# Side-chain swaps in a minibinder against a bacterial putative restriction endonuclease domain

The starting design is a helical, 68-residue minibinder modelled against a bacterial putative restriction endonuclease domain-containing protein, whose sequence here may cover just one domain.

Target: MSMSSQARYRQPDPEPSQDGIIHFSGVSWDDYERLLVMRGDHSAPRIAYLEGEVEIMSPSQTHESIKSLIGCLVETYCLERDIVFSTYGSWTLMDKARNRGAEPDECYVFGTEAAERPHLAIEVVWTHGRIDKLEIYRQLGVAEVWYWRQGLIQPYCLRGERYEPVSESQVLPGLDLPLLMRFIDEPTTSQAIRGYRDALRGDERG

Starting binder: MKFYDEDFLKENLDEEEFEEAMELNENYEAIEEFAKRNGFKDYEEFAELLESLSGEEIPFYRLYKKLR

Folding the sequences together gives this model.
Amino acid sequence: MSMSSQARYRQPDPEPSQDGIIHFSGVSWDDYERLLVMRGDHSAPRIAYLEGEVEIMSPSQTHESIKSLIGCLVETYCLERDIVFSTYGSWTLMDKARNRGAEPDECYVFGTEAAERPHLAIEVVWTHGRIDKLEIYRQLGVAEVWYWRQGLIQPYCLRGERYEPVSESQVLPGLDLPLLMRFIDEPTTSQAIRGYRDALRGDERG
Amino acid sequence: MKFYDEDFLKENLDEEEFEEAMELNENYEAIEEFAKRNGFKDYEEFAELLESLSGEEIPFYRLYKKLR
């Protein structure tokens, strides 16, 4: 009987892996900068700083998989709609005068003009940290932040000095987020990309 | 471990590694002090934690281990 090949002998832990998160309080700006130097150019761990509080986050494989998939779908949309974009990954965004910095899961600049900040930052909330990234980003001038939580993407658009939740992306007008989200659960990244691309092309013809 | 000696580093590292080592070496003592204030034994213990969180070798600590 071939059932023994699926019989979960020594089943891996069924619990999803969690992000590794560490907090320090009372951290000077200089020490925050030294932590960034010590970490180097790696994309992990990610380091966030807000007014003396530091959060060092090691994304789990699940966290990274979700981030990569959302990024692929965003990039597929951009290619299918001839939107010029550049990816910057976990770009270290910081402002000493405002005593803050963060490194998004992924971020984008749209168009051909140089930008000092990304137009879109993507944040996957897999394990809850203690620092509110929107509080960091609002004074750095990131135009729009997407939070993924429990299968849903919520965009936040910077209006003045505060982020407001919005139903449609302001930096990618015309993007059907519900449609994009239908492809997050595909078994493989390539199936998600192909399915979304085909849906985008069907919409254009239909 | 002799990671403070500029001539030693020039003789043992390629140019890219040397520049990386010099930058990180300038911060080593301050990071060790930070680590001790936060309950770690020394720089090495804190670097091991960061390496564990990264899942890959971190820059200066990689070089530190290479030069030993």

Binder helix 2 lies along the target helix carrying D31, R34, L35 and M38. Binder helix 3 covers target M38 and the strand residues I22, F24, I56 and S58. The following binder loop and the start of helix 4 meet the target loop around H42.

All structures and binding outcomes here come from computation rather than experiment.

## Step 1: F34V/F46I/E56N/E57T

These swaps are predicted to be severely damaging, and the variant has no reliable placement. Binder F34 and F46 both rest on target F24 and L35, while binder E56 and E57 meet target H42. Smaller branched side chains probably underfill the space the rings occupy, though the loop changes may also contribute.

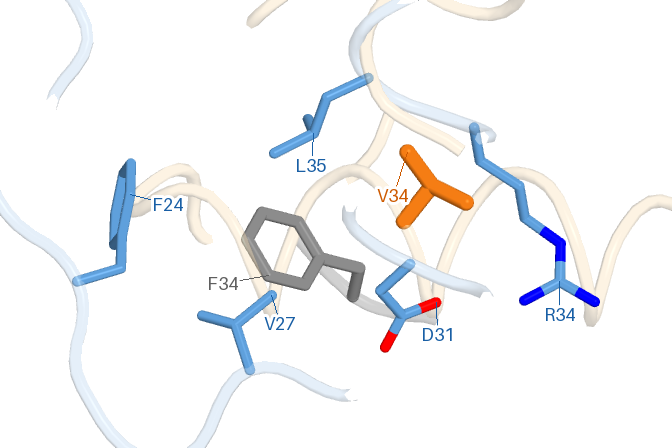
F34V overlaid on the earlier pose near target F24, V27 and L35, with the old side chain gray, the new one orange and target residues blue. Throughout, dashed lines are the polar contacts of just the one model drawn; only those that persist from model to model count as bonds in the text.

## Step 2: N27D/F34H

This pair is also predicted to be highly damaging, leaving the pose uncertain. Binder N27 hydrogen-bonds to target R34, a partner aspartate could in principle suit. That puts more suspicion on the polar histidine facing target F24, V27 and L35, but neither swap is tested alone.

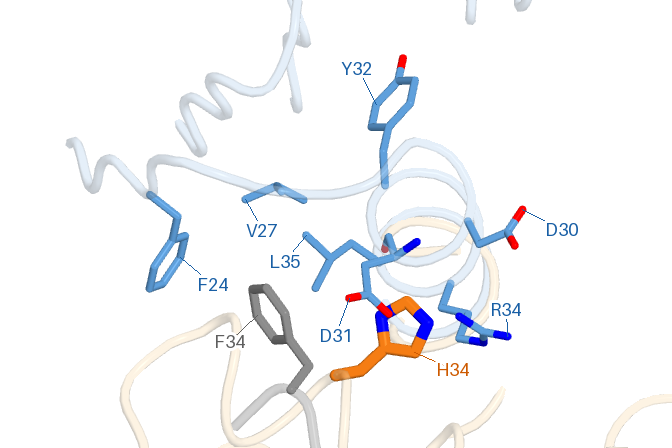
F34H on the earlier pose, among target F24, V27, D31 and L35.

## Step 3: E23K

E23K is predicted to be advantageous and becomes the running best. The glutamate only grazes target V37, and the lysine has no consistent partner. Elsewhere, binder L50 gains target P45, while binder L49 and L53 lose their packing against target I22. These contacts do not readily explain the gain.

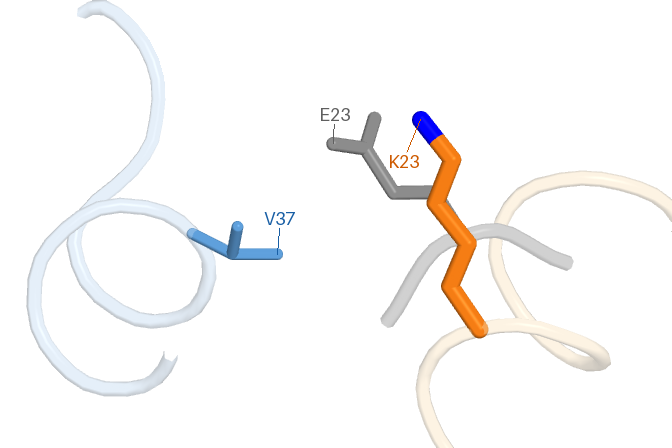
E23K beside target V37.

## Step 4: L49K/L50R/E56R/F60L

The prediction for this set is strongly damaging, with no dependable pose. In the running best, binder L50 sits against target M38, P45 and I56, where an arginine's charge would plausibly be hard to bury. The other swaps disturb binder E56's hydrogen bond to target H42, binder F60's packing on target V37 and M38, and binder L49's faint touch on target I22.

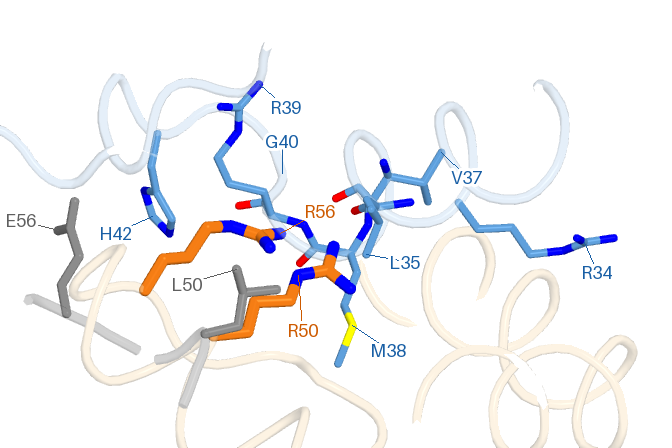
L50R and E56R on the earlier pose, near target M38, R39 and H42.

## Step 5: A30V/N38Q/L53P/P59D

Together these are predicted to be very damaging, and the binder cannot be placed with confidence. Binder L53 packs against target P45 and makes a backbone hydrogen bond with target S58, so proline could distort a useful part of helix 3. Binder A30, N38 and P59 touch target R34, F24 and G40 respectively, leaving several possible causes.

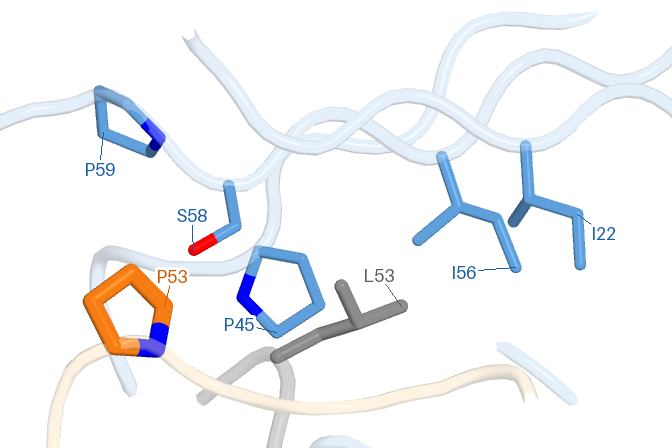
L53P on the earlier pose, with target I22, P45, I56 and S58.

## Step 6: A47D/I58L

This pair is predicted to be advantageous, and both swaps join E23K in the running best. Binder D47 rests against target M38, which alanine hardly reached, and binder residue 58 moves from target M38 to R39. Binder L49 and L53 recover target I22, and binder P59 recovers target R39. In exchange, binder L50 loses target P45, and binder F60 loses target V37 and M38. The benefit may lie in this repacking, but neither swap can claim it alone.

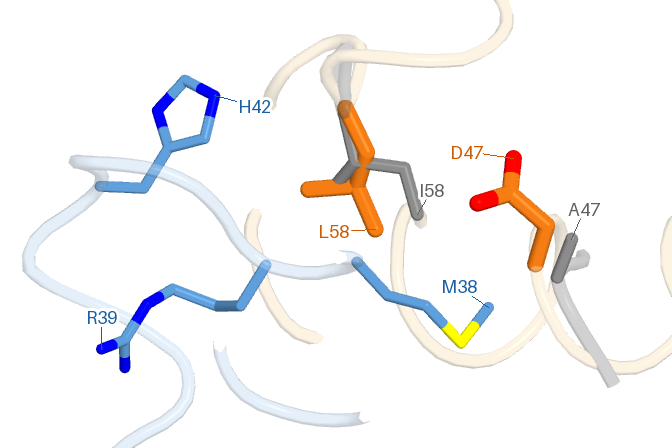
I58L and A47D with target M38, R39 and H42.

## Step 7: N27G/N38S

Replacing these asparagines is predicted to be severely damaging, and no trustworthy pose emerges. Glycine removes the side chain that hydrogen-bonds to target R34 and may loosen binder helix 2. Serine may be too short to reach target F24 as binder N38 does.

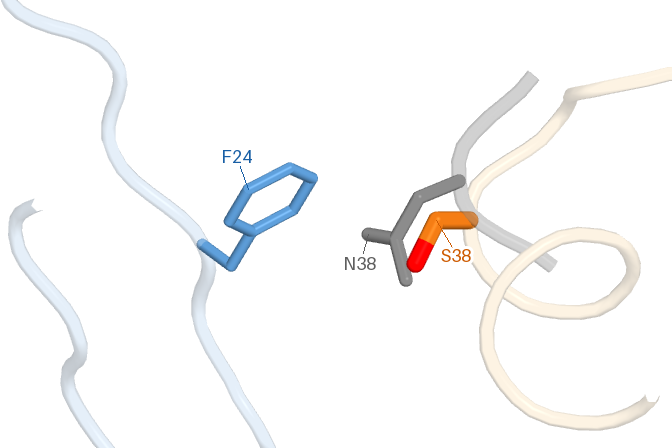
N38S next to target F24.

## Step 8: L24Y/R37F/L53Q/L58Y

This combination is predicted to be heavily damaging, with the placement unresolved. Phenylalanine cannot keep binder R37's salt bridge to target D31, and glutamine brings a polar amide to target I22 and P45. The tyrosines may also crowd target V37 and R39, where leucines fit.

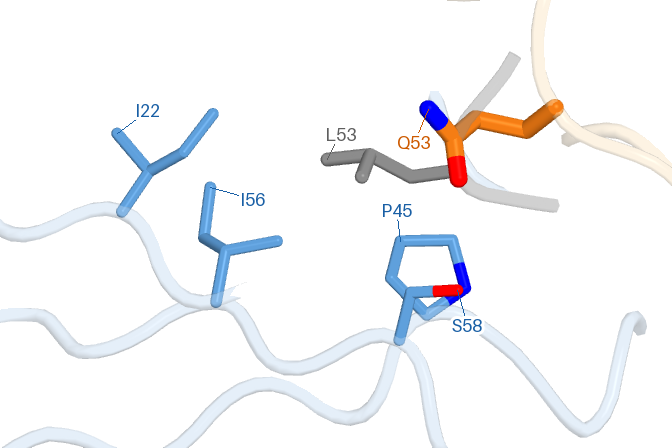
L53Q on the earlier pose, facing target I22, P45, I56 and S58.

## Step 9: D47I

On its own, D47I is predicted to be strongly damaging. Isoleucine still touches target M38, but the binder shifts. Binder S54 and E57 lose their hydrogen bonds to target A44 and H42, and binder L58 leaves target R39. Since both alanine and aspartate allow those hydrogen bonds, isoleucine's branched bulk may be what moves the binder. A greasier side chain beside a methionine is no guarantee of better packing.

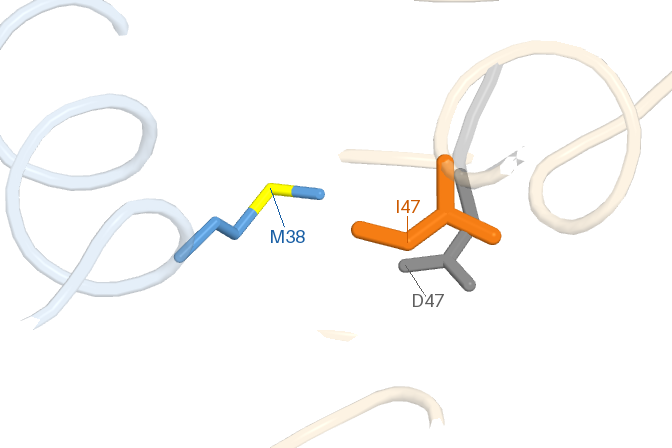
D47I at target M38, with the old binder laid onto the new pose.

## Step 10: P59K

P59K, too, is predicted to be highly damaging, and it yields no reliable pose. Binder P59 sits at the start of helix 4 against target R39 and G40. Lysine probably gives up useful backbone rigidity, and it would put a positive charge near the target arginine.

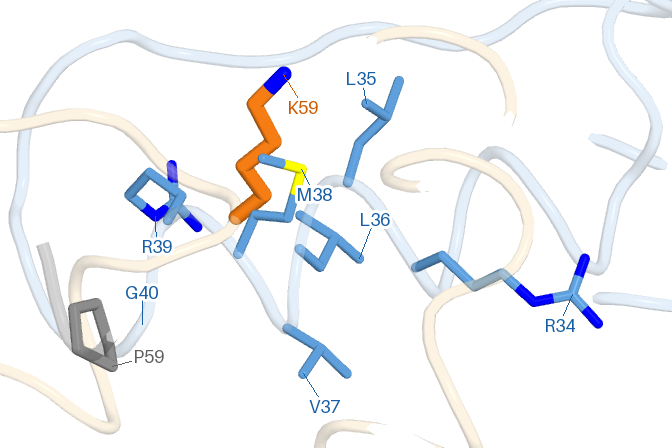
P59K on the earlier pose, near target M38, R39 and G40.

## Step 11: Y43T/L53Q

The pair is predicted to be very damaging, with no convincing placement. Threonine removes a ring that leans on target M38, while glutamine replaces the leucine against target I22 and P45. Either change could thin the hydrophobic interface.

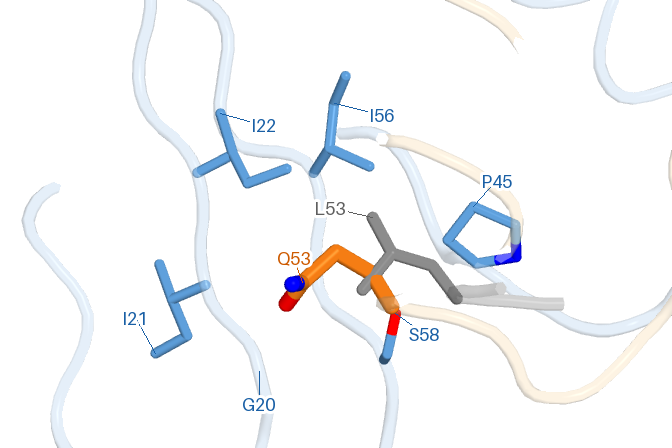
L53Q among target I22, P45, I56 and S58.

## Step 12: L49F

L49F is predicted to be tolerated, about level with the running best, and is not carried forward. The ring meets target I22 just as leucine does. Binder L53 trades target I22 and P45 for G20, and binder S54 exchanges its hydrogen bond to target A44 for packing on target P45. The gains and losses appear to cancel.

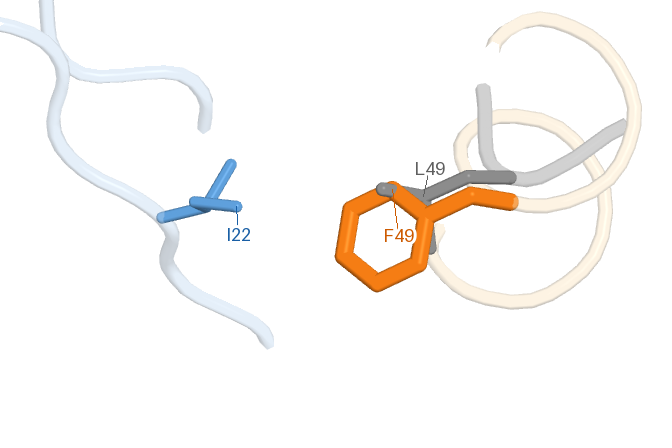
L49F against target I22.

## Step 13: L24I/A30L/F34G/L58Y

These swaps are predicted to be severely damaging and leave the pose in doubt. Glycine strips away the ring spanning target F24, V27, D31 and L35, which seems the likeliest cause. The other swaps, facing target V37, R34 and R39, may add to the cost.

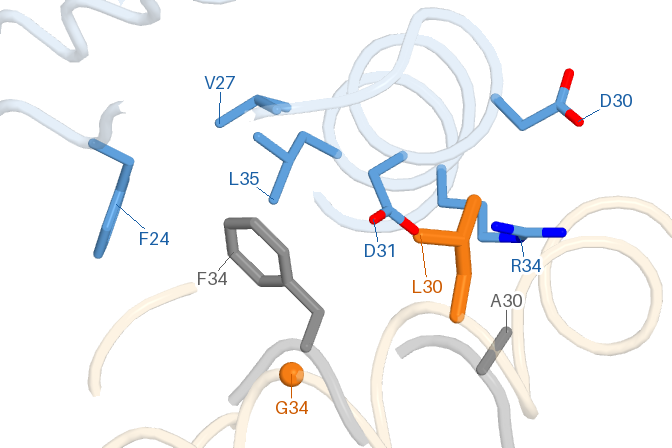
F34G and A30L on the earlier pose, with target F24, V27, R34 and L35.

## Step 14: K2E/A30H/L50M/E51G

This set is predicted to be advantageous and enters the running best whole. Binder H30 keeps alanine's contact with target R34, possibly offering it a broader surface. Binder M50 keeps leucine's contacts with target M38 and I56, using a more flexible nonpolar chain. Binder positions 2 and 51 have no lasting target contact before or after.

Binder N27 gains target V37 and a hydrogen bond to the backbone of target R34, binder I31 gains target L35, and binder L58 loses target R39. Helix 2 may be seating better, though no single swap can be credited.

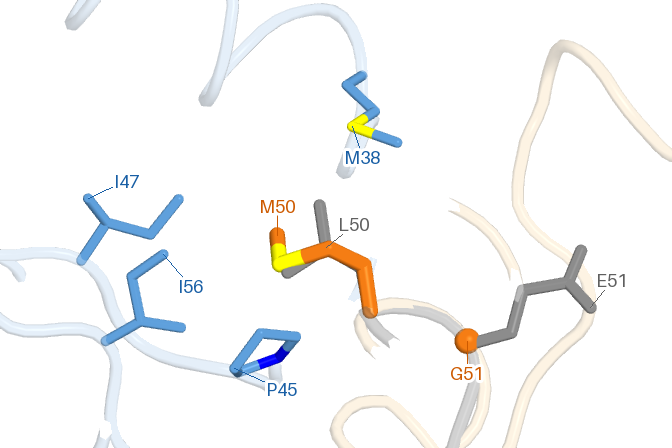
L50M and E51G with target M38, P45, I47 and I56.

## Step 15: I31L/F34I/L53F/E57D

Although chemically conservative, these swaps are predicted to be strongly damaging, and the pose moves. Binder L31 keeps its partners, but binder I34 no longer reaches target V27 or L35. Binder F53 leaves target I22 and S58 for a patch including L35, M38 and I47. Binder D57 touches target H42 without the former backbone hydrogen bond.

New contacts form with target I22, S25 and I56, but binder K23 and N27 lose target V37, and N27 loses its hydrogen bond to target R34. The larger ring at binder position 53 may be pulling the interface out of register.

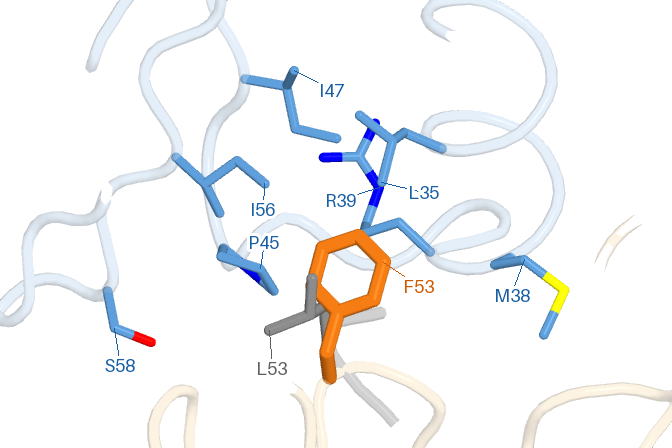
L53F among target L35, M38, P45, I47 and I56.

## The final design

The overall best comes from step 14 and carries K2E/E23K/A30H/A47D/L50M/E51G/I58L. It is predicted to be far better than the start, with a confidently modelled interface in which binder K23 reaches target V37 and binder L58 rests on target M38.

Final binder: MEFYDEDFLKENLDEEEFEEAMKLNENYEHIEEFAKRNGFKDYEEFDELMGSLSGEELPFYRLYKKLR

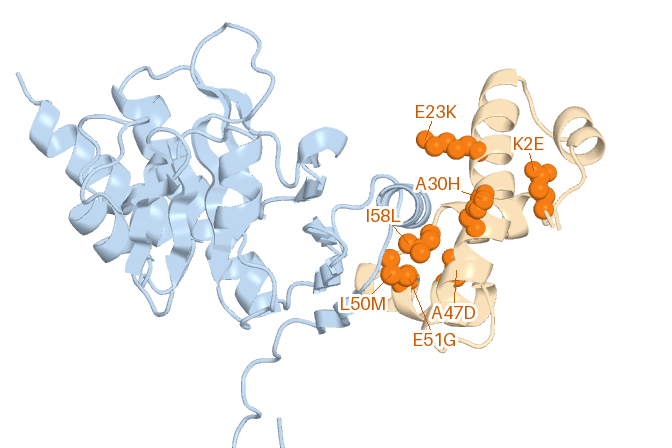
The final complex, with the target pale blue, the binder pale orange and side chains that differ from the start as orange spheres.

## What this target wants from a binder

The predictions favor a hydrophobic center: phenylalanines at binder 34 and 46 over target F24 and L35, binder I31 and Y43 on target M38, methionine or leucine at binder 50, and leucine at binder 53. Around it, they favor keeping binder N27 on target R34, binder R37 paired with target D31, and the hydrogen bonds from binder S54 and E57 to the target loop. Most of this is inferred from contacts and combined swaps.

Single swaps give firmer evidence. On the binder, they favor lysine over glutamate at 23, aspartate over isoleucine at 47 and proline over lysine at 59, while 49 accepts leucine or phenylalanine. The predictions argue against shrinking the central rings, putting polar or charged groups at binder 50 or 53, and adding bulk that shifts the binder off its hydrogen bonds.